Side-Chain Chemistry of a Minibinder for a Halobacterial Output Domain

A binder at this site had to deal with a mixed surface, where hydrocarbon side chains lay among acidic residues and exposed peptide groups. Burying hydrocarbon is generally favorable, but any polar group that loses its water needs a new partner. The target was a halobacterial output domain-containing protein from Halobellus, possibly just one domain of it.

Target sequence: MTDDQERAVYQHEWSHVSPSIAVVESLSDAIRCEPTDLPALGDAVDADALDRLFSGPGADQPVRISFTYAGHPVTVSSDGTVTVDRLTGDSV

The starting design was a helical minibinder of 92 residues: SVEMEVEVLRIIKKYMPKALPYFKKYEATGDEKYLNMIIELMLKAQREVRRKLKSEEARRAFMKYAALVKAVYLPPEVNKKVVKELRKEAAQ

This is the structural model for those sequences.
């Protein structure tokens, strides 16, 4: 098990920015790349559903969604946090 | 400011959903006219930001958030081409 991980935590406000945009911004910062270098988030997760979950009916529920984007585990939380795990095995 | 960034995002989100059908047609046909239609939509968003907010901060925020929003839906090769044209317009 390669557990040599770097974890970056980003705080957002869902009333100001949608979760999909926050994920792209957080990952690009965590791995120090330009957003234009990332694959489409919509290929990794249903971006519109993600946005609806945290801004639509029931948005005040404690929810966490986890998925892999551009080879990195990402967790999005109803409290506004985006967590990015940088996996050493794919680190450059 | 937060209020400026929220307004920039609102403007981009007004135009971005209109670009997705053109991306699908571009992907299916390779016809450059559909890429040009995406570019023209994003140039309209850029001009609206410049008209309404009239600040260098807002123009920088537009370039940042335009790249982020496109990375939600579009692959990097299309995103890079659109951003390149937005930068050309900004330099005039």

All structures and binding effects here were computed, and would need experiments to confirm them.

In the starting model, the binder's helix 3 lay against target S20, I21, V24 and E25 and formed backbone hydrogen bonds with target L41 and G42. Helix 4 covered target T36 through L38, while helix 1 reached target H16 through S18. Each mutant was made from the baseline, meaning the best design up to that point, and compared with it. Mutations always refer to the binder.

1. V72R replaced a helix 3 valine that packed against target S20 and I21 and made backbone hydrogen bonds with target L41 and G42. Predicted affinity fell sharply. The arginine hydrogen-bonded to S20 and formed a salt bridge with target D51, but the I21 contact and the bond to L41 disappeared, as did helix 1 packing on target H16 and V17. The new polar interactions apparently could not repay the loss of a close hydrophobic fit.

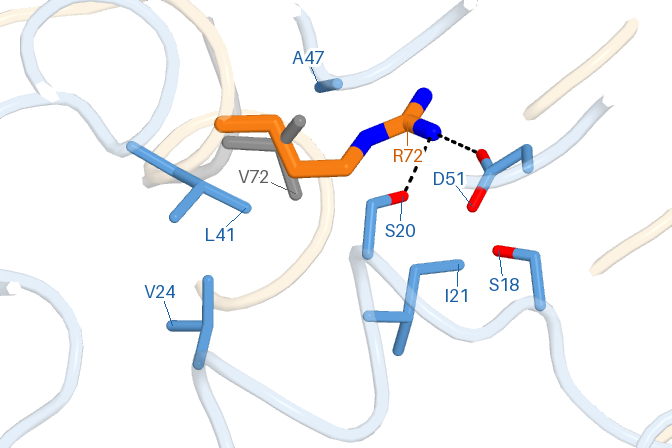
V72R near target S20, I21, L41 and D51, with the old side chain gray, the new one orange and target residues blue. The close-ups each come from a single predicted structure, whose polar contacts are dashed; the text counts only contacts that most of the models share.

2. V6I, P75V and P76Y came together. V6, in helix 1, touched target H16; the loop residue P75 grazed target A40; and P76, in helix 4, rested on target D37 and L38. The combination was predicted to be highly detrimental to binding. No reliable bound arrangement emerged. Removing adjacent prolines may have loosened the turn into helix 4, but no single mutation could be blamed.

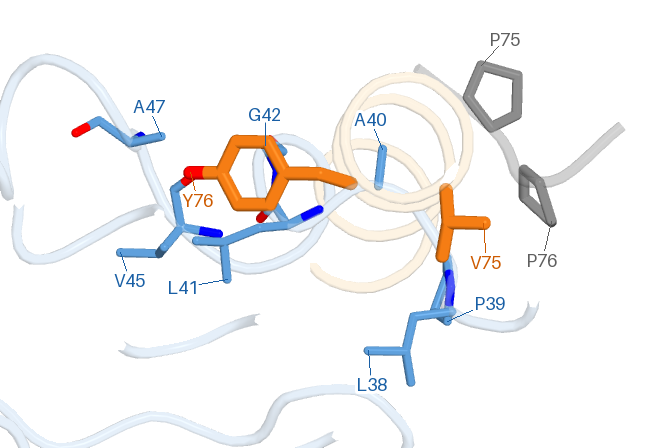
P76Y and P75V, laid onto the earlier design's pose, near target L38, P39 and A40.

3. L74V shortened a residue in the loop after helix 3 that only brushed target A40. The mutant was predicted to outbind the baseline, and it became the new baseline. The valine still only brushed A40, but binder Y65 now packed against target I21. The benefit may have been indirect, through the seating of helix 3, since the contacts at position 74 did not explain it.

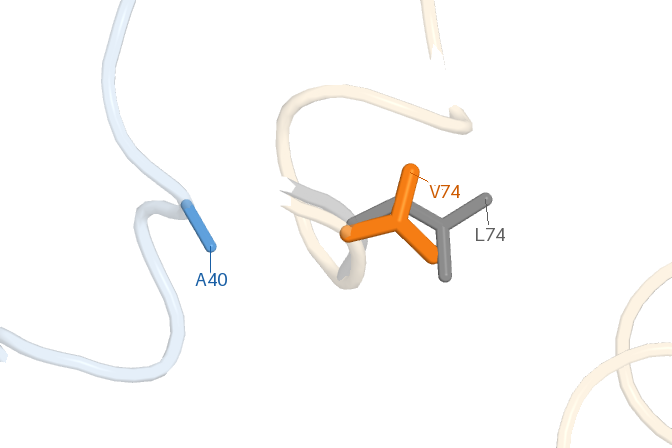
L74V beside target A40.

4. V6L, K70M and V72I were combined. V6 touched target H16, K70 in helix 3 had no lasting target contact, and V72 sat on target S20 and I21. Stronger binding was predicted, and all three were carried into the baseline. L6 and I72 kept their predecessors' contacts, including the backbone bonds at position 72, and M70 still had no steady partner. Binder L9 lost its packing on target V17, and binder K13 its hydrogen bond to target S18. Slightly larger aliphatic groups may have filled the interface better, though their separate contributions were unknown.

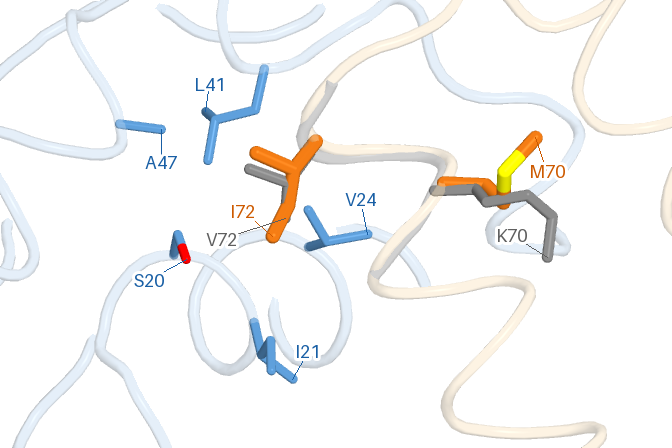
V72I and K70M, with target S20, I21, V24, L41 and A47.

5. N79R changed a helix 4 asparagine that lay against target T36. The predicted outcome was a large loss of affinity. The arginine kept that contact and hydrogen-bonded to the backbone of target P35, T36 and L38, while binder P76 lost its packing on target D37 and L38. The long side chain probably nudged the start of helix 4 out of place. Added hydrogen bonds can come at the expense of a neighbor's fit.

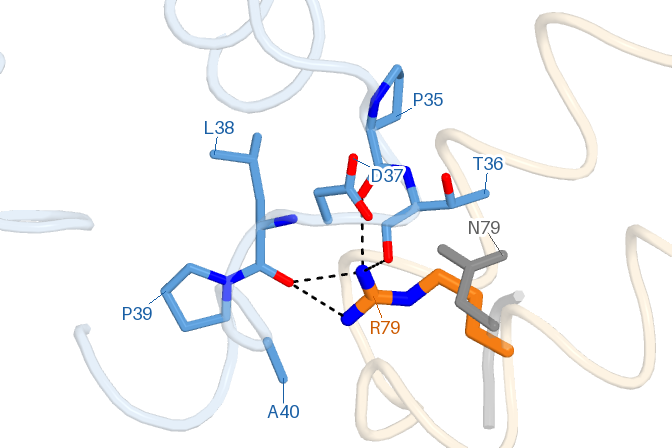
N79R alongside target P35, T36, D37 and L38.

6. L68M, Y73V and N79Q altered helices 3 and 4. L68 packed among target I21, V24, E25 and P35, Y73 hydrogen-bonded to target D48, and N79 touched target T36. In the model, this looked like a much worse binder than the baseline. M68 and Q79 kept the old partners, but V73 merely grazed target A40. Binder A71 gained contact with target P35, while binder P76 and K80 lost packing on target D37. Valine has no hydroxyl to offer D48, a plausible cost, although the other mutations may have contributed.

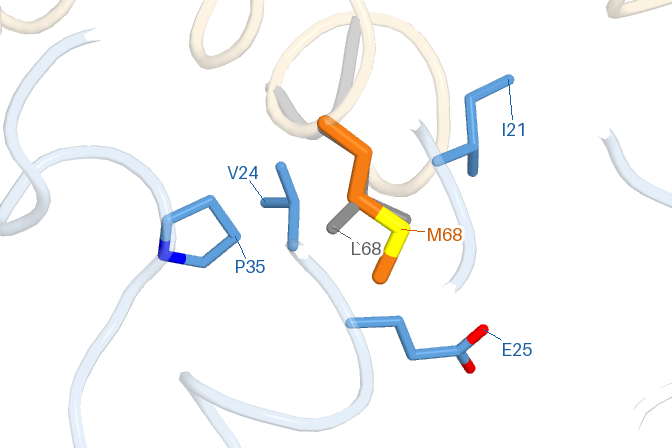
L68M among target I21, V24, E25 and P35.

7. Y65F removed the hydroxyl from a helix 3 tyrosine that leaned on target I21. Predicted affinity stayed about the same, and the baseline was kept. Phenylalanine made the same contact, suggesting that the ring did the packing and the hydroxyl added little.

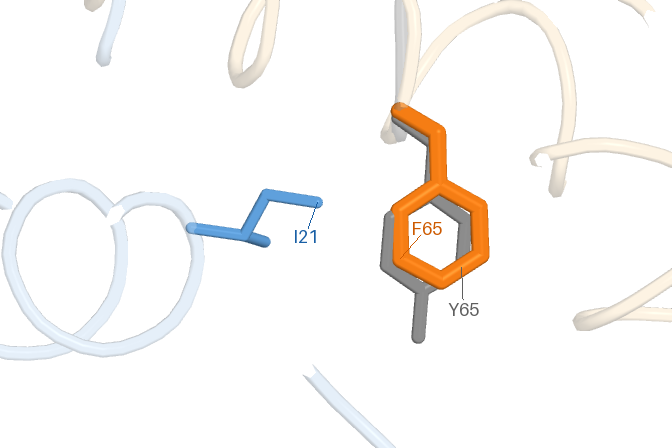
Y65F next to target I21.

8. L68I exchanged the leucine lying among target I21, V24, E25 and P35 for its isomer. The computed effect on binding was essentially neutral, so leucine stayed. Isoleucine reached the same residues, although binder V2 lost contact with target H16. This patch seemed to accept either branching pattern at equal hydrocarbon volume.

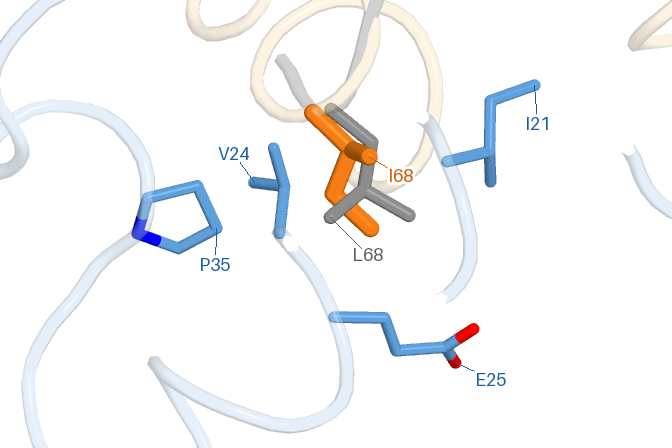
L68I with target I21, V24, E25 and P35.

9. K25E reversed the charge of a helix 1 residue with no persistent target contact. The mutant was predicted to match the baseline, and it was not retained. The glutamate found no partner either. Even with an acidic target, charge away from the interface apparently mattered little.

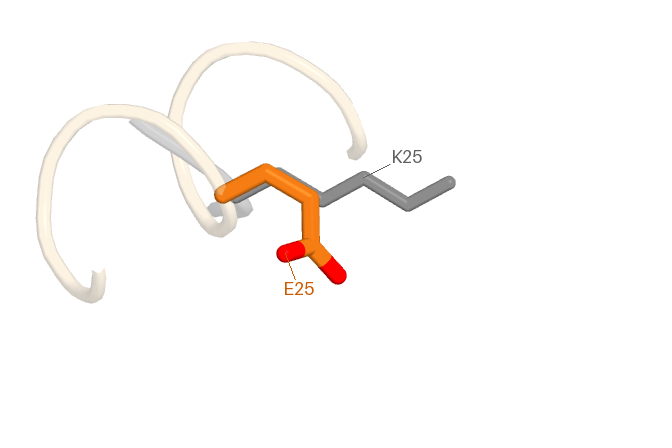
K25E, with no target residue close enough to be drawn.

10. I72W put tryptophan in place of the isoleucine that packed on target S20 and I21 and shared backbone hydrogen bonds with target L41 and G42. Far weaker binding was predicted. The model gave no trustworthy placement on the target. A rigid indole was probably too large for a position where the two backbones approached so closely, so hydrophobicity alone did not seem sufficient.

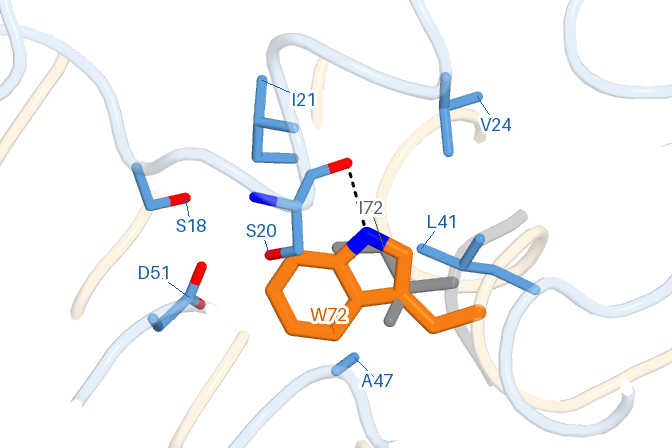
I72W near target S20, I21, V24 and L41.

11. K64Y, A71F and V74F introduced aromatic rings in and after helix 3. K64 formed a salt bridge with target E25, A71 packed on target V24 and bonded through its backbone to target L41, and V74 brushed target A40. The prediction was a severe loss of affinity, and no dependable complex emerged. Tyrosine could not preserve the salt bridge, and a ring at position 71 may have forced the backbones apart, but these effects were not separated.

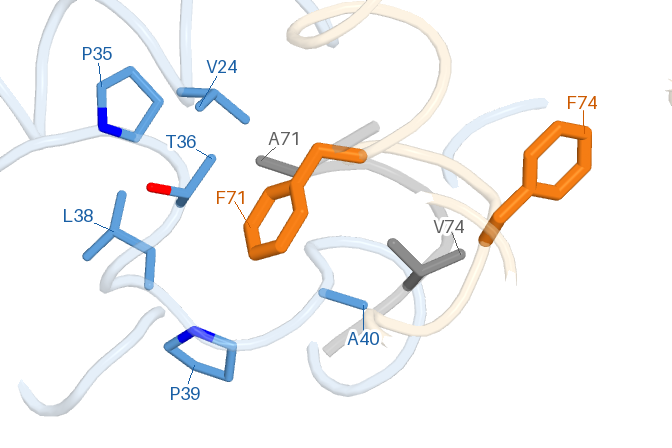
A71F and V74F, with target V24, P35, L38 and A40.

12. P76A replaced the proline resting on target D37 and L38. The modelled binder looked neither better nor worse than the baseline, which remained in place. Alanine kept the D37 contact but lost L38, while binder L9 gained packing on target I21. The proline ring thus seemed dispensable, at least when a small residue replaced it.

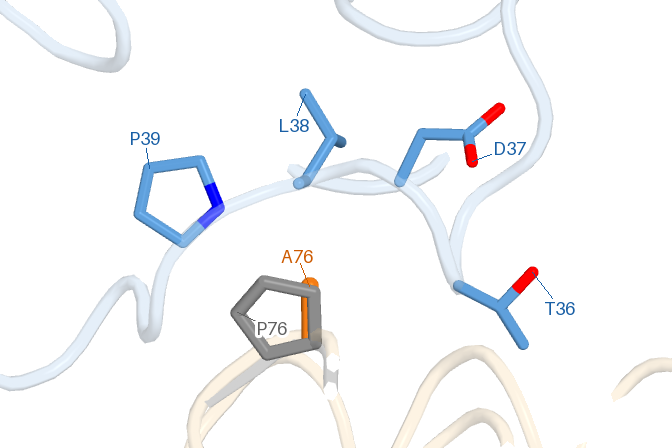
P76A near target T36, D37, L38 and P39.

13. L41N changed the binder's own L41, a helix 2 residue with no stable target contact. Predicted affinity was about unchanged, and the mutation was not kept. The asparagine also made no steady contact, which probably explained the indifference. The result did not establish whether the binder would fold equally well.

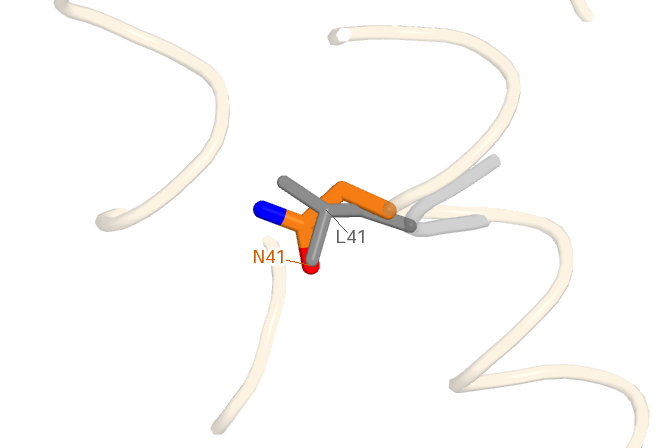
Binder L41N, with no target residue near enough to appear.

14. N79S shortened the helix 4 residue lying against target T36. It was predicted to be roughly neutral for binding, and the baseline stood. Serine still touched T36, and binder A71 gained contact with target P35. Taken with N79R, this suggested that the position accommodated short polar side chains more readily than a long, charged one.

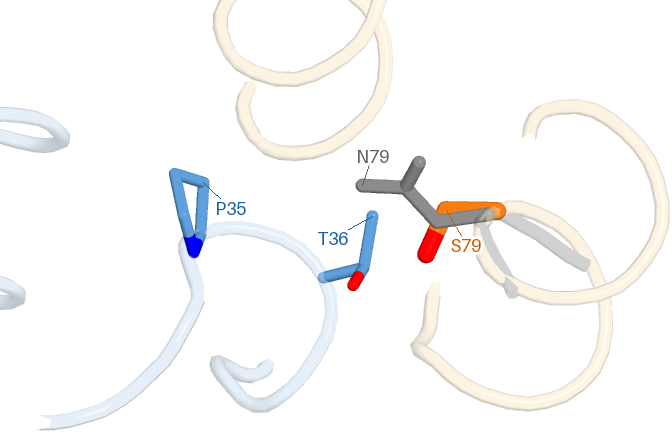
N79S beside target P35 and T36.

15. K13N, I72N and V74M were made together. K13 in helix 1 lightly touched target S18 and I21, I72 packed on target S20 and I21, and V74 grazed target A40. The mutant was predicted to underperform the baseline by a wide margin. N13 had no steady contact, M74 still grazed A40, and binder P76 gained target P39. N72 hydrogen-bonded to S20 but lost I21 and the backbone bond to target L41. The resemblance to V72R made position 72 the likeliest cause, without isolating it.

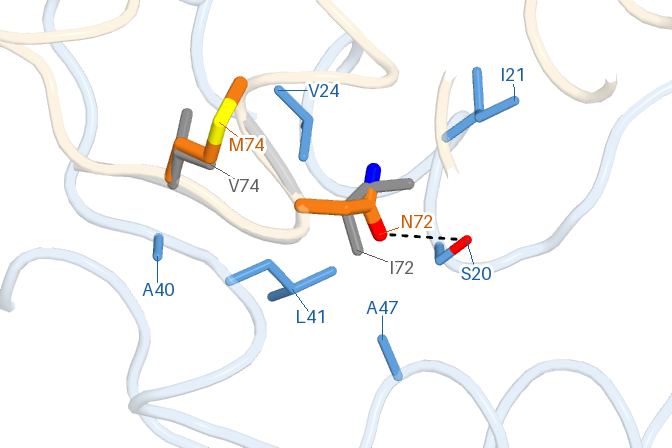
I72N and V74M, with target S20, I21, A40 and L41.

16. V74F, now alone, enlarged the loop residue that brushed target A40. Binding was predicted to be on par with the baseline, and valine stayed. Phenylalanine also just brushed A40, while binder A71 and P76 gained contacts with target P35 and P39, respectively. Since a ring was tolerated, the advantage of valine over leucine was unlikely to reflect size alone. The loss in mutant 11 also probably involved K64Y, A71F or both.

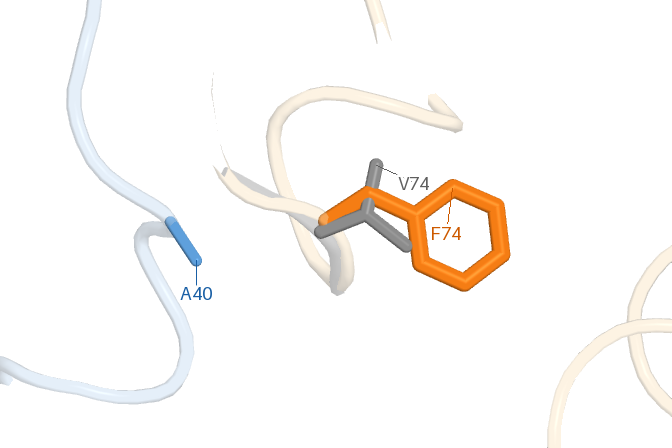
V74F next to target A40.

17. L68V, V74K and P76L were combined. L68 lay among target I21, V24, E25 and P35, V74 grazed target A40, and P76 rested on target D37 and L38. A large drop in affinity was predicted, and the binder could not be placed with confidence. Valine may have underfilled the patch that leucine and isoleucine both covered, but the new charge at 74 or the added bulk at 76 could also have been responsible.

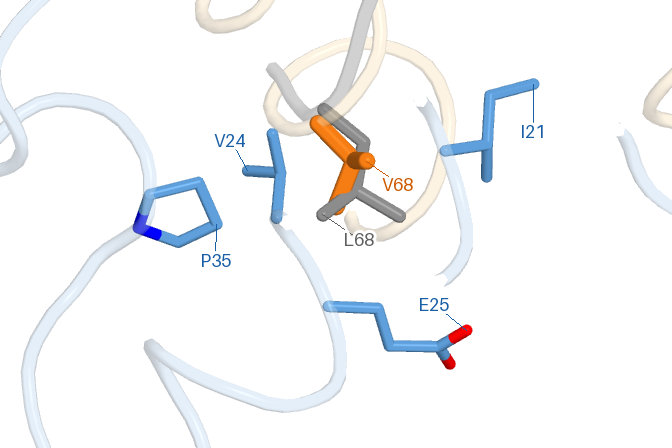
L68V with target I21, V24, E25 and P35.

18. L6N, L9A and I72K changed helices 1 and 3. L6 packed on target H16, L9 lightly touched target H16 and I21, and I72 sat on target S20 and I21. The model made this a worse binder than the baseline. N6 and A9 had no steady contacts. K72 kept S20 and I21, reached target A47, hydrogen-bonded to S20 and formed a salt bridge with target D51, while binder Y73 gained packing on target D48. Like arginine and asparagine, however, lysine lost the backbone bond to target L41. That loss and the reduced helix 1 packing may have outweighed the additions.

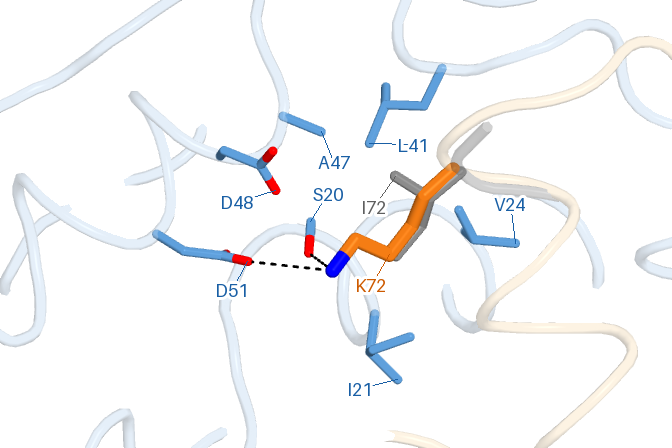
I72K near target S20, I21, A47 and D51.

The best design overall was mutant 4, carrying V6L, K70M, V72I and L74V. It had a confidently modelled interface and was predicted to bind far better than the starting design.

Final sequence: SVEMELEVLRIIKKYMPKALPYFKKYEATGDEKYLNMIIELMLKAQREVRRKLKSEEARRAFMKYAALVMAIYVPPEVNKKVVKELRKEAAQ

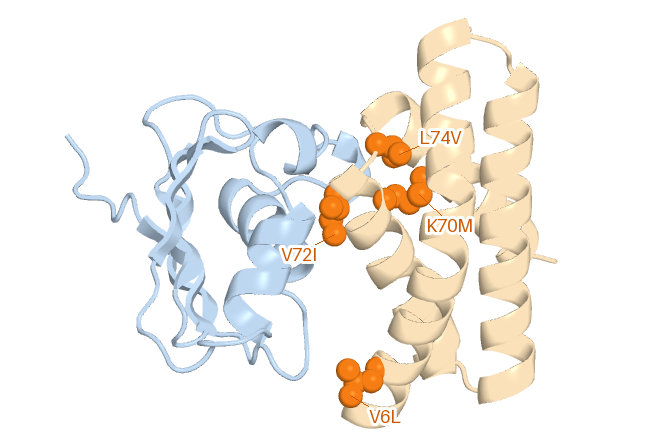
The final complex, with the target pale blue, the binder pale orange and side chains that differ from the start as orange spheres.

For this target, the predictions favored a close hydrophobic fit between binder helix 3 and target I21 and V24, with backbone hydrogen bonds from binder 71 and 72 to target L41 and G42. Position 72 suited a compact, branched aliphatic residue, isoleucine or valine. Position 68 accepted leucine or isoleucine, 65 accepted tyrosine or phenylalanine, and V69 added packing on target I21. In the following loop, valine or phenylalanine at 74 was preferred to leucine.

Around this core, the best model paired binder K64 with target E25, Y73 with target D48 and K80 with target D37, and set aliphatic residues against target H16 and T36. These features, like the small alanine at 71, seemed worth preserving, although none was tested alone. Helix 4 accepted proline or alanine at 76 and asparagine or serine at 79. The predictions argued against tryptophan or arginine at 72 and arginine at 79, and less directly against other polar residues at 72. New hydrogen bonds and salt bridges were not favored when they displaced the existing packing or backbone pairing.